# Nanobody variants against a Brevundimonas lysozyme

The target is lysozyme from Brevundimonas: MRDSPVSESVRPDLEQLPVSDTNRPRLKVSRAGIVLIKSFESFRPRAVQRDDGRWVIGYGHTASAREGLTVGEQDAELLLQYDLLPVVKALNEEVGVGLNQHQFDALASFAVSVSVERFLASDVLQRLNAGHAGEAADALVGWPESPSPDNALRRRAAERALFVADPASPVLA

The starting nanobody, numbered sequentially and not by an antibody scheme: QLQLVESGGGLVQAGGSMRLSCAASRNIFLFYMGWHRQAPGKQRELVAKIFLGNIDYADSVKGRFTISRDNTKNTVYLQMNSLKVEDTAVYYCAAQLGSTVKDYWGQGTQVTVSS

Here is the predicted structure of the unmutated complex.
């Protein structure tokens, strides 16, 4: 919960309107969103060191990873769910427009992949909050992938496809 | 921001058992949790540590001490069996998030094993 001039990234004129951001439904990552993320975050039962020197384990978990750590798949999913908590919070608080479930899931996959910090500073969020959802979708696939992990372009394309999918259609990643 | 409070220490006779508890002020799932001890005139030493299914013990306590955690209660335990006079020390609960340099420590609880 925030005090003072609020969920900070909201434009001032939007914060002053009678229709408040607090009236938007808060979303969670759906099962389809979890499946999408797991499809791109290969399960690593043992900690592996990335090119940047950081360790990773499970489904992309870095915060508690260190050399020699091991994890079973059940705990790896719990680690992913913990990694998604700040992502879910950021999406519900910093996206100033309504999102359907597909859009929410796509952005969650993107944000957990690139980090919440980089998502919050991204052109994706900027264009989305300007009301330009199509430009935000294009910014996903144009994301600079440096350093570029394996399958990054394929992941961005899948995220864009989900983001623009018909909200009424069930989509499995 | 993370507070740790140990309890359960006291006086016990050699051969006895004692369980220490460490209550954390917030969720500890992502933290490496551990027990350290410091006997008079000695340096603080690791006794046991736990993160998920990864558990390590000091050689001097293997088979006698068991570390466990209950994430729903944000509590870590140290079950100490077959206690020896040499186990007499102040026991400290510690928490570390990943590889960060910041460690969180409790105030410690005295364990005294009498012969």
């Amino acid at each position: 919960m925030r005090d003072s001039p609020v969920s900070e990234s909201v434009r001032p004129d939007l914060e002053q309107l009678p229709v408040s951001d607090t009236n938007r439904p808060r979303l969670k990552v759906s099962r389809a969103g979890i499946v999408l993320i797991k499809s791109f975050e290969s399960f690593r039962p043992r900690a592996v060191q990335r090119d940047d020197g950081r360790w990773v384990i499970g489904y992309g978990h870095t915060a508690s990873a260190r050399e020699g750590l091991t994890v079973g798949e059940q705990d790896a999913e719990l680690l992913l769910q913990y990694d998604l908590l700040p992502v879910v919070k950021a999406l519900n608080e910093e996206v100033g427009v309504g999102l359907n479930q597909h859009q929410f899931d796509a952005l969650a996959s993107f944000a957990v992949s690139v980090s919440v910090e980089r998502f919050l500073a991204s052109d994706v969020l900027q264009r989305l909050n300007a009301g330009h959802a199509g430009e935000a979708a294009d910014a996903l696939v144009g994301w600079p992938e440096s350093p570029s992990p394996d399958n990054a372009l394929r992941r961005r394309a899948a995220e864009r496809a989900l983001f623009v999918a018909d909200p009424a259609s069930p989509v499995l990643a | 921001q993370l507070q740790l409070v140990e309890s359960g220490g006291g006086l016990v006779q050699a051969g006895g058992s004692m369980r220490l508890s460490c209550a954390a002020s917030r969720n500890i799932f992502l933290f490496y949790m551990g027990w350290h001890r410091q006997a008079p005139g000695k340096q603080r030493e690791l006794v046991a540590k736990i993160f998920l299914g990864n558990i390590d013990y000091a050689d001097s306590v293997k088979g006698r001490f068991t570390i466990s955690r209950d994430n729903t209660k944000n509590t870590v335990y140290l079950q100490m069996n077959s206690l020896k006079v040499e186990d007499t020390a102040v026991y400290y609960c510690a928490a570390q998030l990943g590889s960060t340099v910041k460690d969180y420590w409790g105030q410690g609880t005295q364990v005294t094993v009498s012969s």

Every structure and outcome here comes from computational prediction, and none has been measured.

## 1. Positions 54 and 98

Relative to the starting design, our first baseline, a binder with N to H at position 54 and G to Q at position 98 is predicted to bind far worse. In the baseline, N54 in CDR2 lies against target L69 and hydrogen-bonds to both the backbone and side chain of target T70. G98 in CDR3 bonds through its backbone to target R66. The variant has no reliable modelled position on the target, so we cannot tell which edit does the damage. Neither is kept.

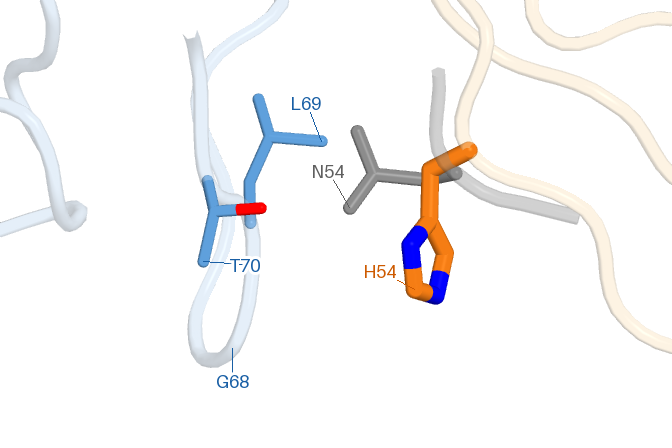
N to H at position 54, with the variant laid onto the baseline pose: the old side chain is gray, the new one orange, and target G68, L69 and T70 blue. The close-ups each come from a single predicted structure, whose polar contacts are dashed; the discussion ignores those that don't recur across predictions.

## 2. Positions 30 and 32

Incorporating L to G at position 30 and Y to Q at position 32 is expected to reduce affinity sharply. Both original CDR1 residues hydrogen-bond to target S64, L30 through its backbone, and Y32 also rests against target S64 and R66. The edited binder cannot be placed with confidence. A more flexible loop or the missing aromatic ring could be responsible, and the baseline stays.

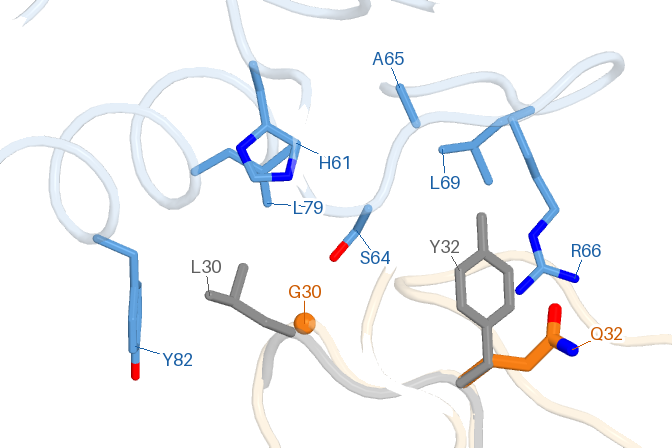
L to G at position 30 and Y to Q at position 32, overlaid on the baseline pose near target S64, R66 and Y82.

## 3. Positions 29 and 98

Following F to W at position 29 and G to Y at position 98, predicted affinity falls far below the baseline. F29 in CDR1 sits against a helical patch of the target formed by L78, L79 and Y82, while binder G98 bonds to target R66. Both replacements add bulk, so crowding is plausible, but there is no dependable pose in which to check it. Both edits are dropped.

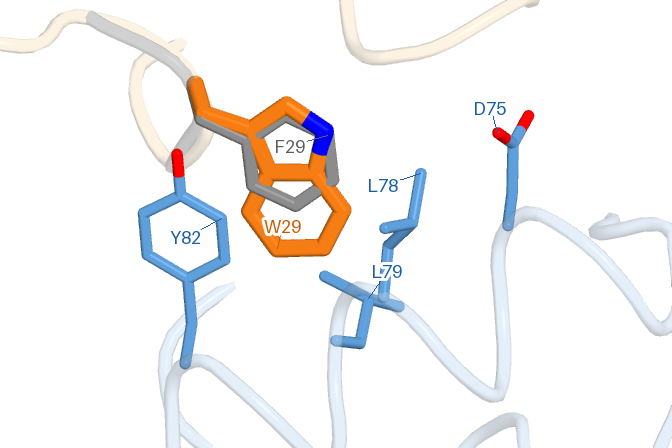
F to W at position 29, overlaid on the baseline pose beside target D75, L78, L79 and Y82.

## 4. Positions 96 and 101

Once Q to E at position 96 and V to K at position 101 are introduced, the nanobody is predicted to become a tighter binder. In CDR3, Q96 hydrogen-bonds to target R66, whereas E96, similar in shape but negatively charged, forms a salt bridge with it. Neither V101 nor K101 contacts the target steadily in this comparison. Charge pairing is the likelier explanation, though the edits are not tested separately. This design becomes the baseline.

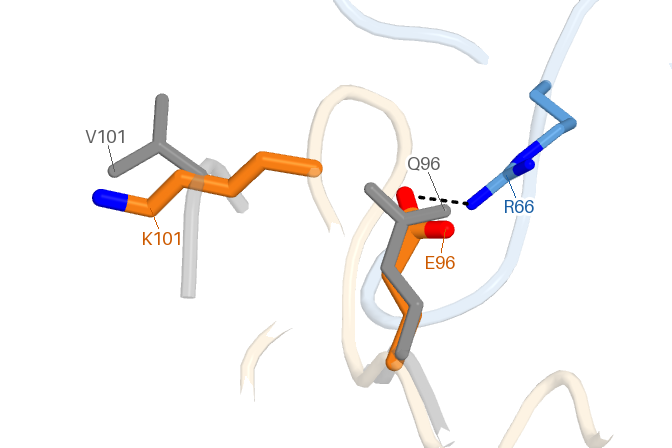
Q to E at position 96 and V to K at position 101, with target R66.

## 5. Positions 97 and 99

For L to D at position 97 and S to W at position 99, the computed outcome against the baseline is positive for binding. In CDR3, L97 only grazes target S64, and D97 has no stable contact. S99 brushes target A63, A65 and R66, while the larger W99 settles against target H61 and A63.

Elsewhere, binder F29, L52 and N54 gain packing with target D75, V71 and T70, respectively, while target S64 loses its hydrogen bond from binder L30 and its packing with binder Y32. The gain could reflect added packing, added negative charge or both. The two edits join the baseline.

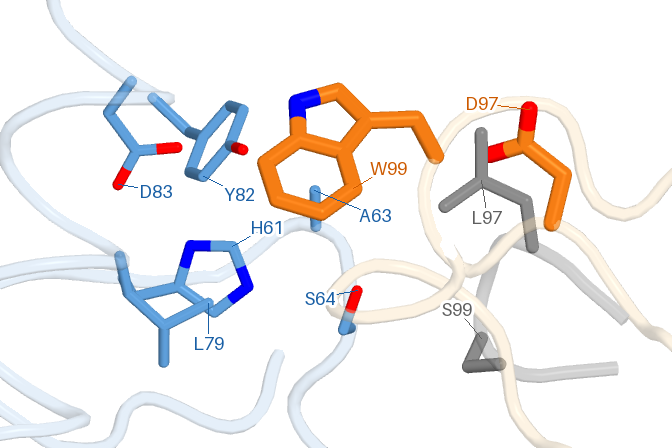
L to D at position 97 and S to W at position 99, with the old binder laid onto the new pose near target H61, A63 and S64.

## 6. Positions 51 and 98

Compared with the baseline, the design with F to T at position 51 and G to Y at position 98 is modelled to bind much more weakly. Baseline F51 in CDR2 covers target S64 and L69, and G98 now lightly touches target A63 and S64. Threonine offers less packing surface, and tyrosine may not fit where glycine does. With no trustworthy pose, both explanations are inferences. The edits are discarded.

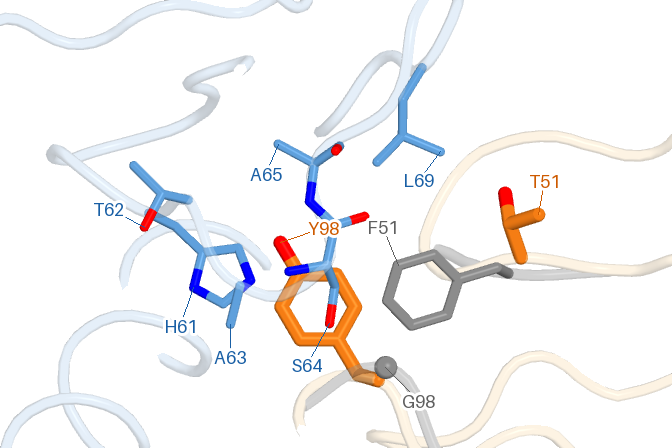
F to T at position 51 and G to Y at position 98, overlaid on the baseline pose near target A63, S64 and L69.

## 7. Positions 29 and 30

Incorporating F to G at position 29 and L to Y at position 30 is predicted to reduce affinity. Binder F29 contacts target D75, L78, L79 and Y82, and G29 holds none of them. Next door, Y30 keeps the contact L30 has with target Y82 and adds target L78. Binder W99 also gains a hydrogen bond to target D83, while CDR2 loses some packing. The gains apparently fail to replace the ring on the helical patch, and the baseline stands.

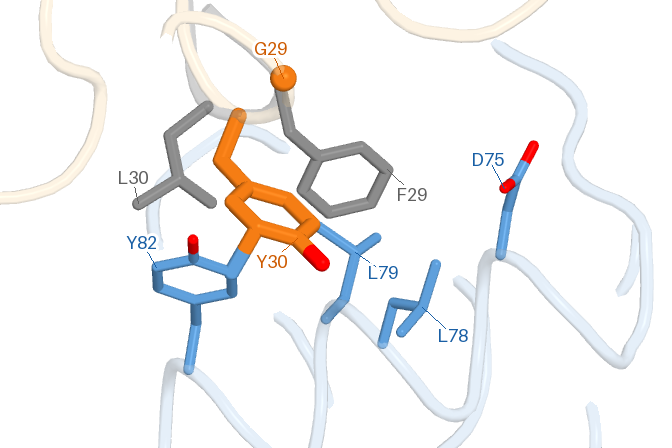
F to G at position 29 and L to Y at position 30, beside target D75, L78, L79 and Y82.

## 8. Positions 51 and 103

After F to Y at position 51 and D to A at position 103, computed affinity stays at about the baseline level. Binder Y51 preserves the ring's packing against target S64 and L69 and adds a hydrogen bond to S64. That bond may only repay the cost of taking the hydroxyl out of water. Position 103 in CDR3 has no regular target contact with either residue. Neither edit is carried forward.

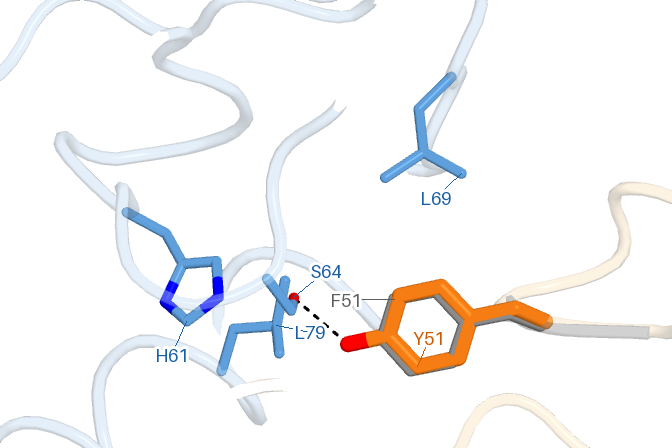
F to Y at position 51, among target H61, S64, L69 and L79.

## 9. Positions 29 and 32

With F to L at position 29 and Y to F at position 32 in place, the binder is predicted to be neither appreciably tighter nor weaker. L29 retains only target L78 from the helical patch. F32, lacking a hydroxyl, gives up the hydrogen bond to the target S64 backbone but lies against target S64, R66 and L69. Among other shifts, binder L30 reaches target L78 and W99 bonds to target D83. Gains and losses seem to cancel, and the baseline is unchanged.

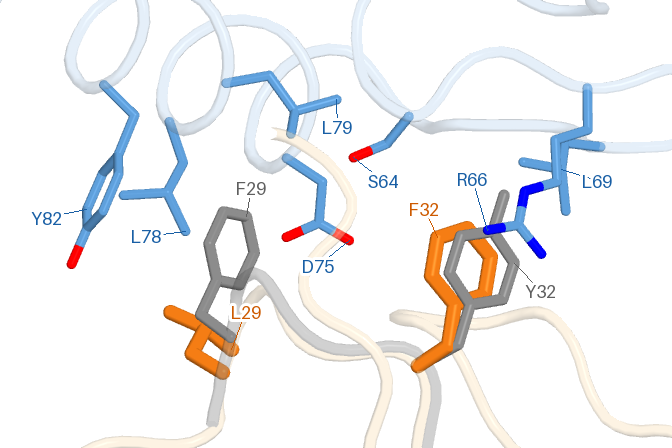
F to L at position 29 and Y to F at position 32, with target S64, R66, L69 and L78.

## 10. Positions 51 and 96

The computed effect of F to T at position 51 and E to Y at position 96 is strongly negative for binding. The edits remove the ring that meets target S64 and L69 and the charge that pairs with target R66. Either loss could matter, and the predicted complex is too uncertain to show what replaces them. We keep the baseline.

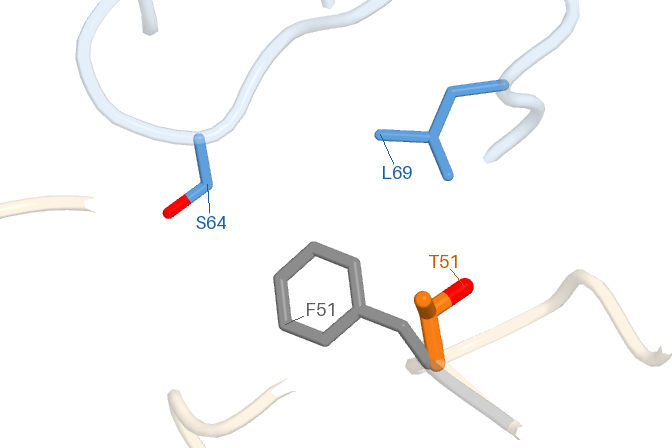
F to T at position 51, overlaid on the baseline pose beside target S64 and L69.

## 11. Position 55

Relative to the baseline, a binder with I to T at position 55 is expected to bind about the same. This CDR2 position makes no persistent target contact before or after, which probably explains why a more polar side chain matters so little. The edit is not adopted.

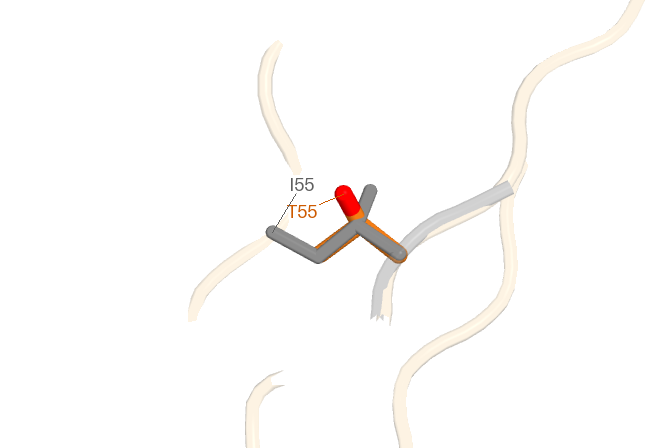
I to T at position 55, with no target residue near enough to draw.

## 12. Position 54

Incorporating N to Y at position 54 is predicted to cut affinity severely. Binder Y54 lies against target G68 and L69 but loses the hydrogen bonds that N54 makes to target T70. This single edit suggests that the target loop needs a short, well-placed polar group, for which ring packing is no substitute. That reading also fits histidine in design 1. N54 stays.

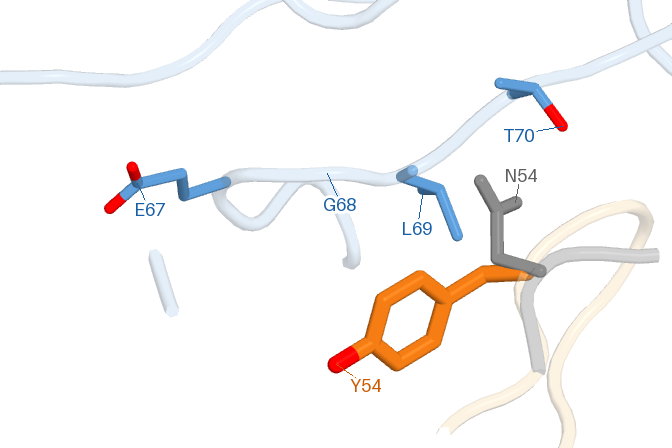
N to Y at position 54, with the old binder laid onto the new pose near target E67, G68, L69 and T70.

## 13. Position 101

Following K to R at position 101, modelled affinity is roughly maintained. In the current baseline, K101 hydrogen-bonds to the backbone of target A63 and sits near the like charge of target R66. R101 exchanges that bond for packing against R66. Both side chains are positive, so any repulsion presumably persists. The baseline keeps K101.

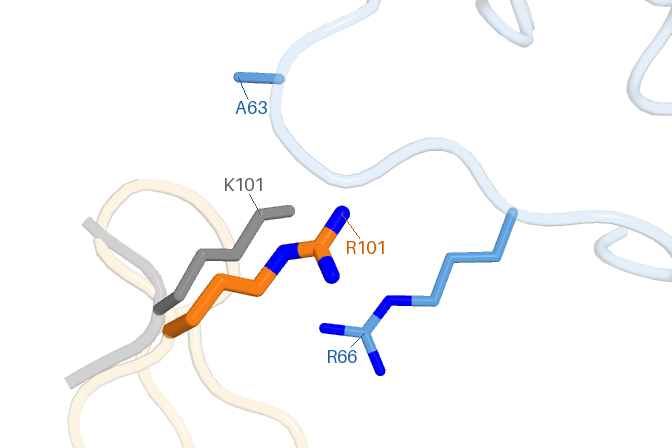
K to R at position 101, beside target A63 and R66.

## 14. Position 51

Once F to I at position 51 is introduced, the nanobody is expected to become a weaker binder. Where F51 presses against target S64 and L69, I51 only skims L69, although binder L52 picks up target L79. Hydrophobicity alone appears insufficient, since branched isoleucine lacks the reach and flat face of a ring. F51 is retained.

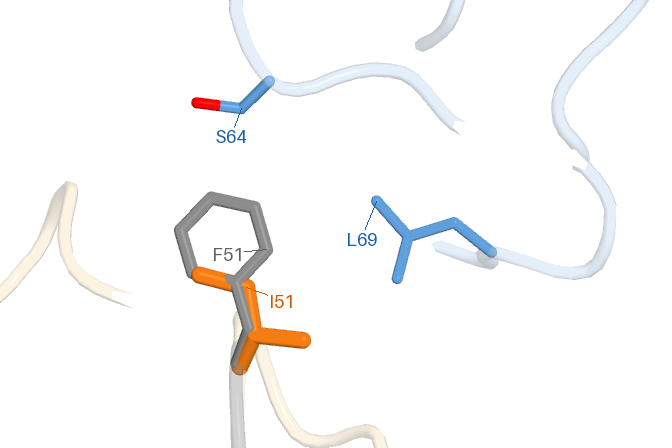
F to I at position 51, with target S64 and L69.

## 15. Position 99

For W to D at position 99, the computed outcome against the baseline favors binding. Binder D99 keeps the contact with target A63 but lets go of target H61. Binder L52 gains target L79, and K101 loses its hydrogen bond to target A63. These contacts do not readily explain the improvement. A more negative CDR3 may suit the neighborhood of target R66, but D99 shows no salt bridge. The edit enters the baseline.

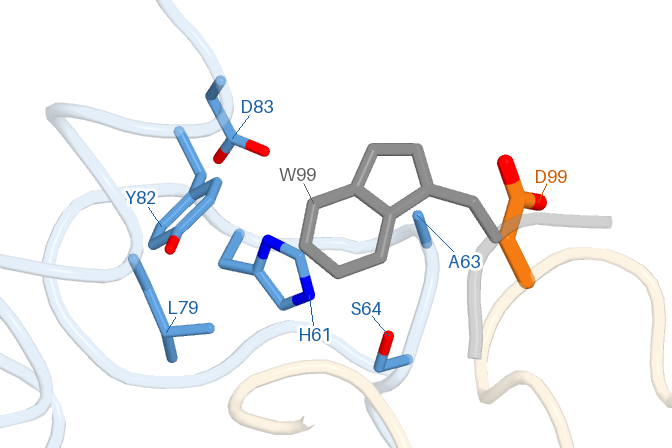
W to D at position 99, near target H61, A63, S64 and D83.

## 16. Positions 32 and 54

Against this baseline, the design with Y to W at position 32 and N to Y at position 54 is predicted to bind far worse. The edits replace the side chains that hydrogen-bond to target S64 and T70, and no convincing pose emerges. Since Y54 alone is very costly in design 12, we learn little about W32 itself. Neither edit is kept.

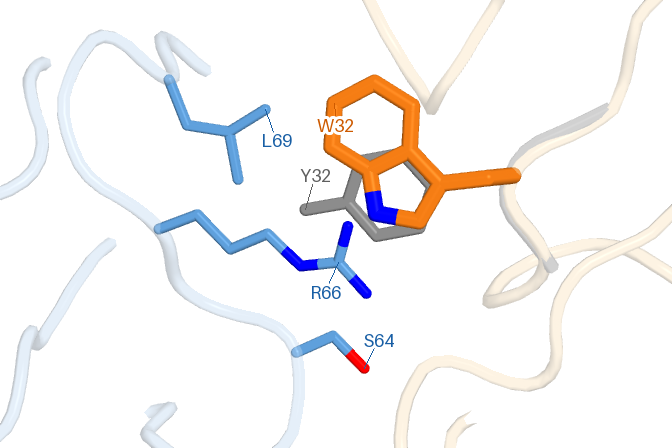
Y to W at position 32, overlaid on the baseline pose beside target S64, R66 and L69.

## 17. Position 51

Incorporating F to R at position 51 is expected to reduce affinity greatly. A flexible, charged side chain replaces the ring against target S64 and L69, and the binder's placement becomes unreliable. Burying a charge beside leucine is plausibly costly, on top of the lost packing. The baseline holds.

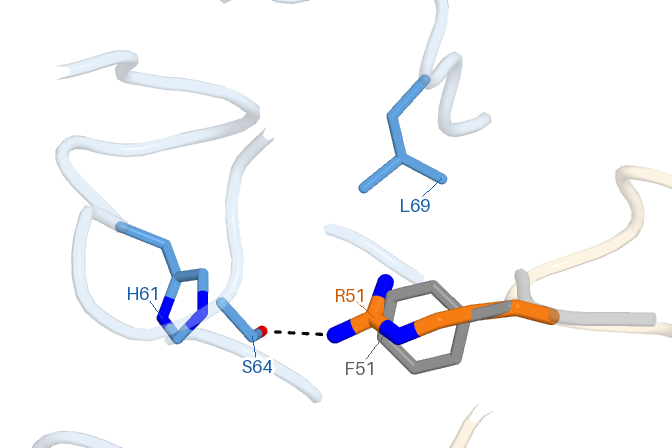
F to R at position 51, overlaid on the baseline pose near target H61, S64 and L69.

## What this target wants from a binder

The best overall is design 15, predicted to bind far better than the start: QLQLVESGGGLVQAGGSMRLSCAASRNIFLFYMGWHRQAPGKQRELVAKIFLGNIDYADSVKGRFTISRDNTKNTVYLQMNSLKVEDTAVYYCAAEDGDTKKDYWGQGTQVTVSS

It differs from the start only in CDR3, where it carries E96, D97, D99 and K101.

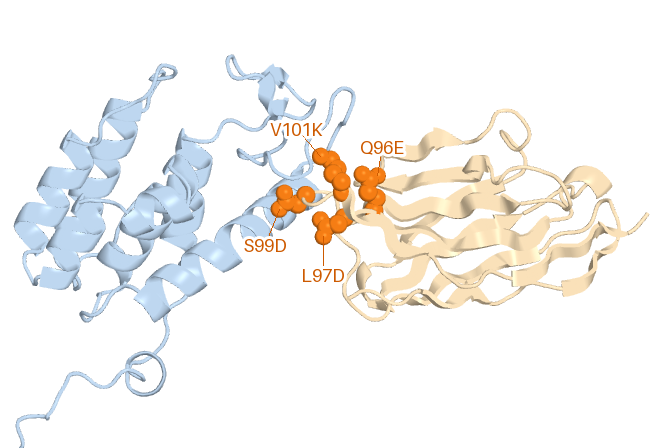
The final complex, with the target pale blue, the binder pale orange and the side chains that differ from the start as orange spheres.

Along the target's loop, the predictions favor an aromatic ring at binder position 51, F or Y, against target S64 and L69, and asparagine at position 54 to hydrogen-bond with target T70. Single edits support the importance of both positions. They also favor an acidic CDR3, with E96 paired to target R66 and D99 against target A63, although only the edit to D99 is tested alone.

On the helical patch around target L78, L79 and Y82, the predictions favor a hydrophobic side chain at binder position 29, supported by binder L30, L52 and a hydrogen bond from N27. Position 32 appears to suit Y or F against the target loop near R66.

The predictions argue against isoleucine or arginine at position 51 and tyrosine at position 54. Less certainly, because these edits come in pairs, they disfavor threonine at 51, histidine at 54, glycine at 29 or 30, and larger residues in place of binder G98.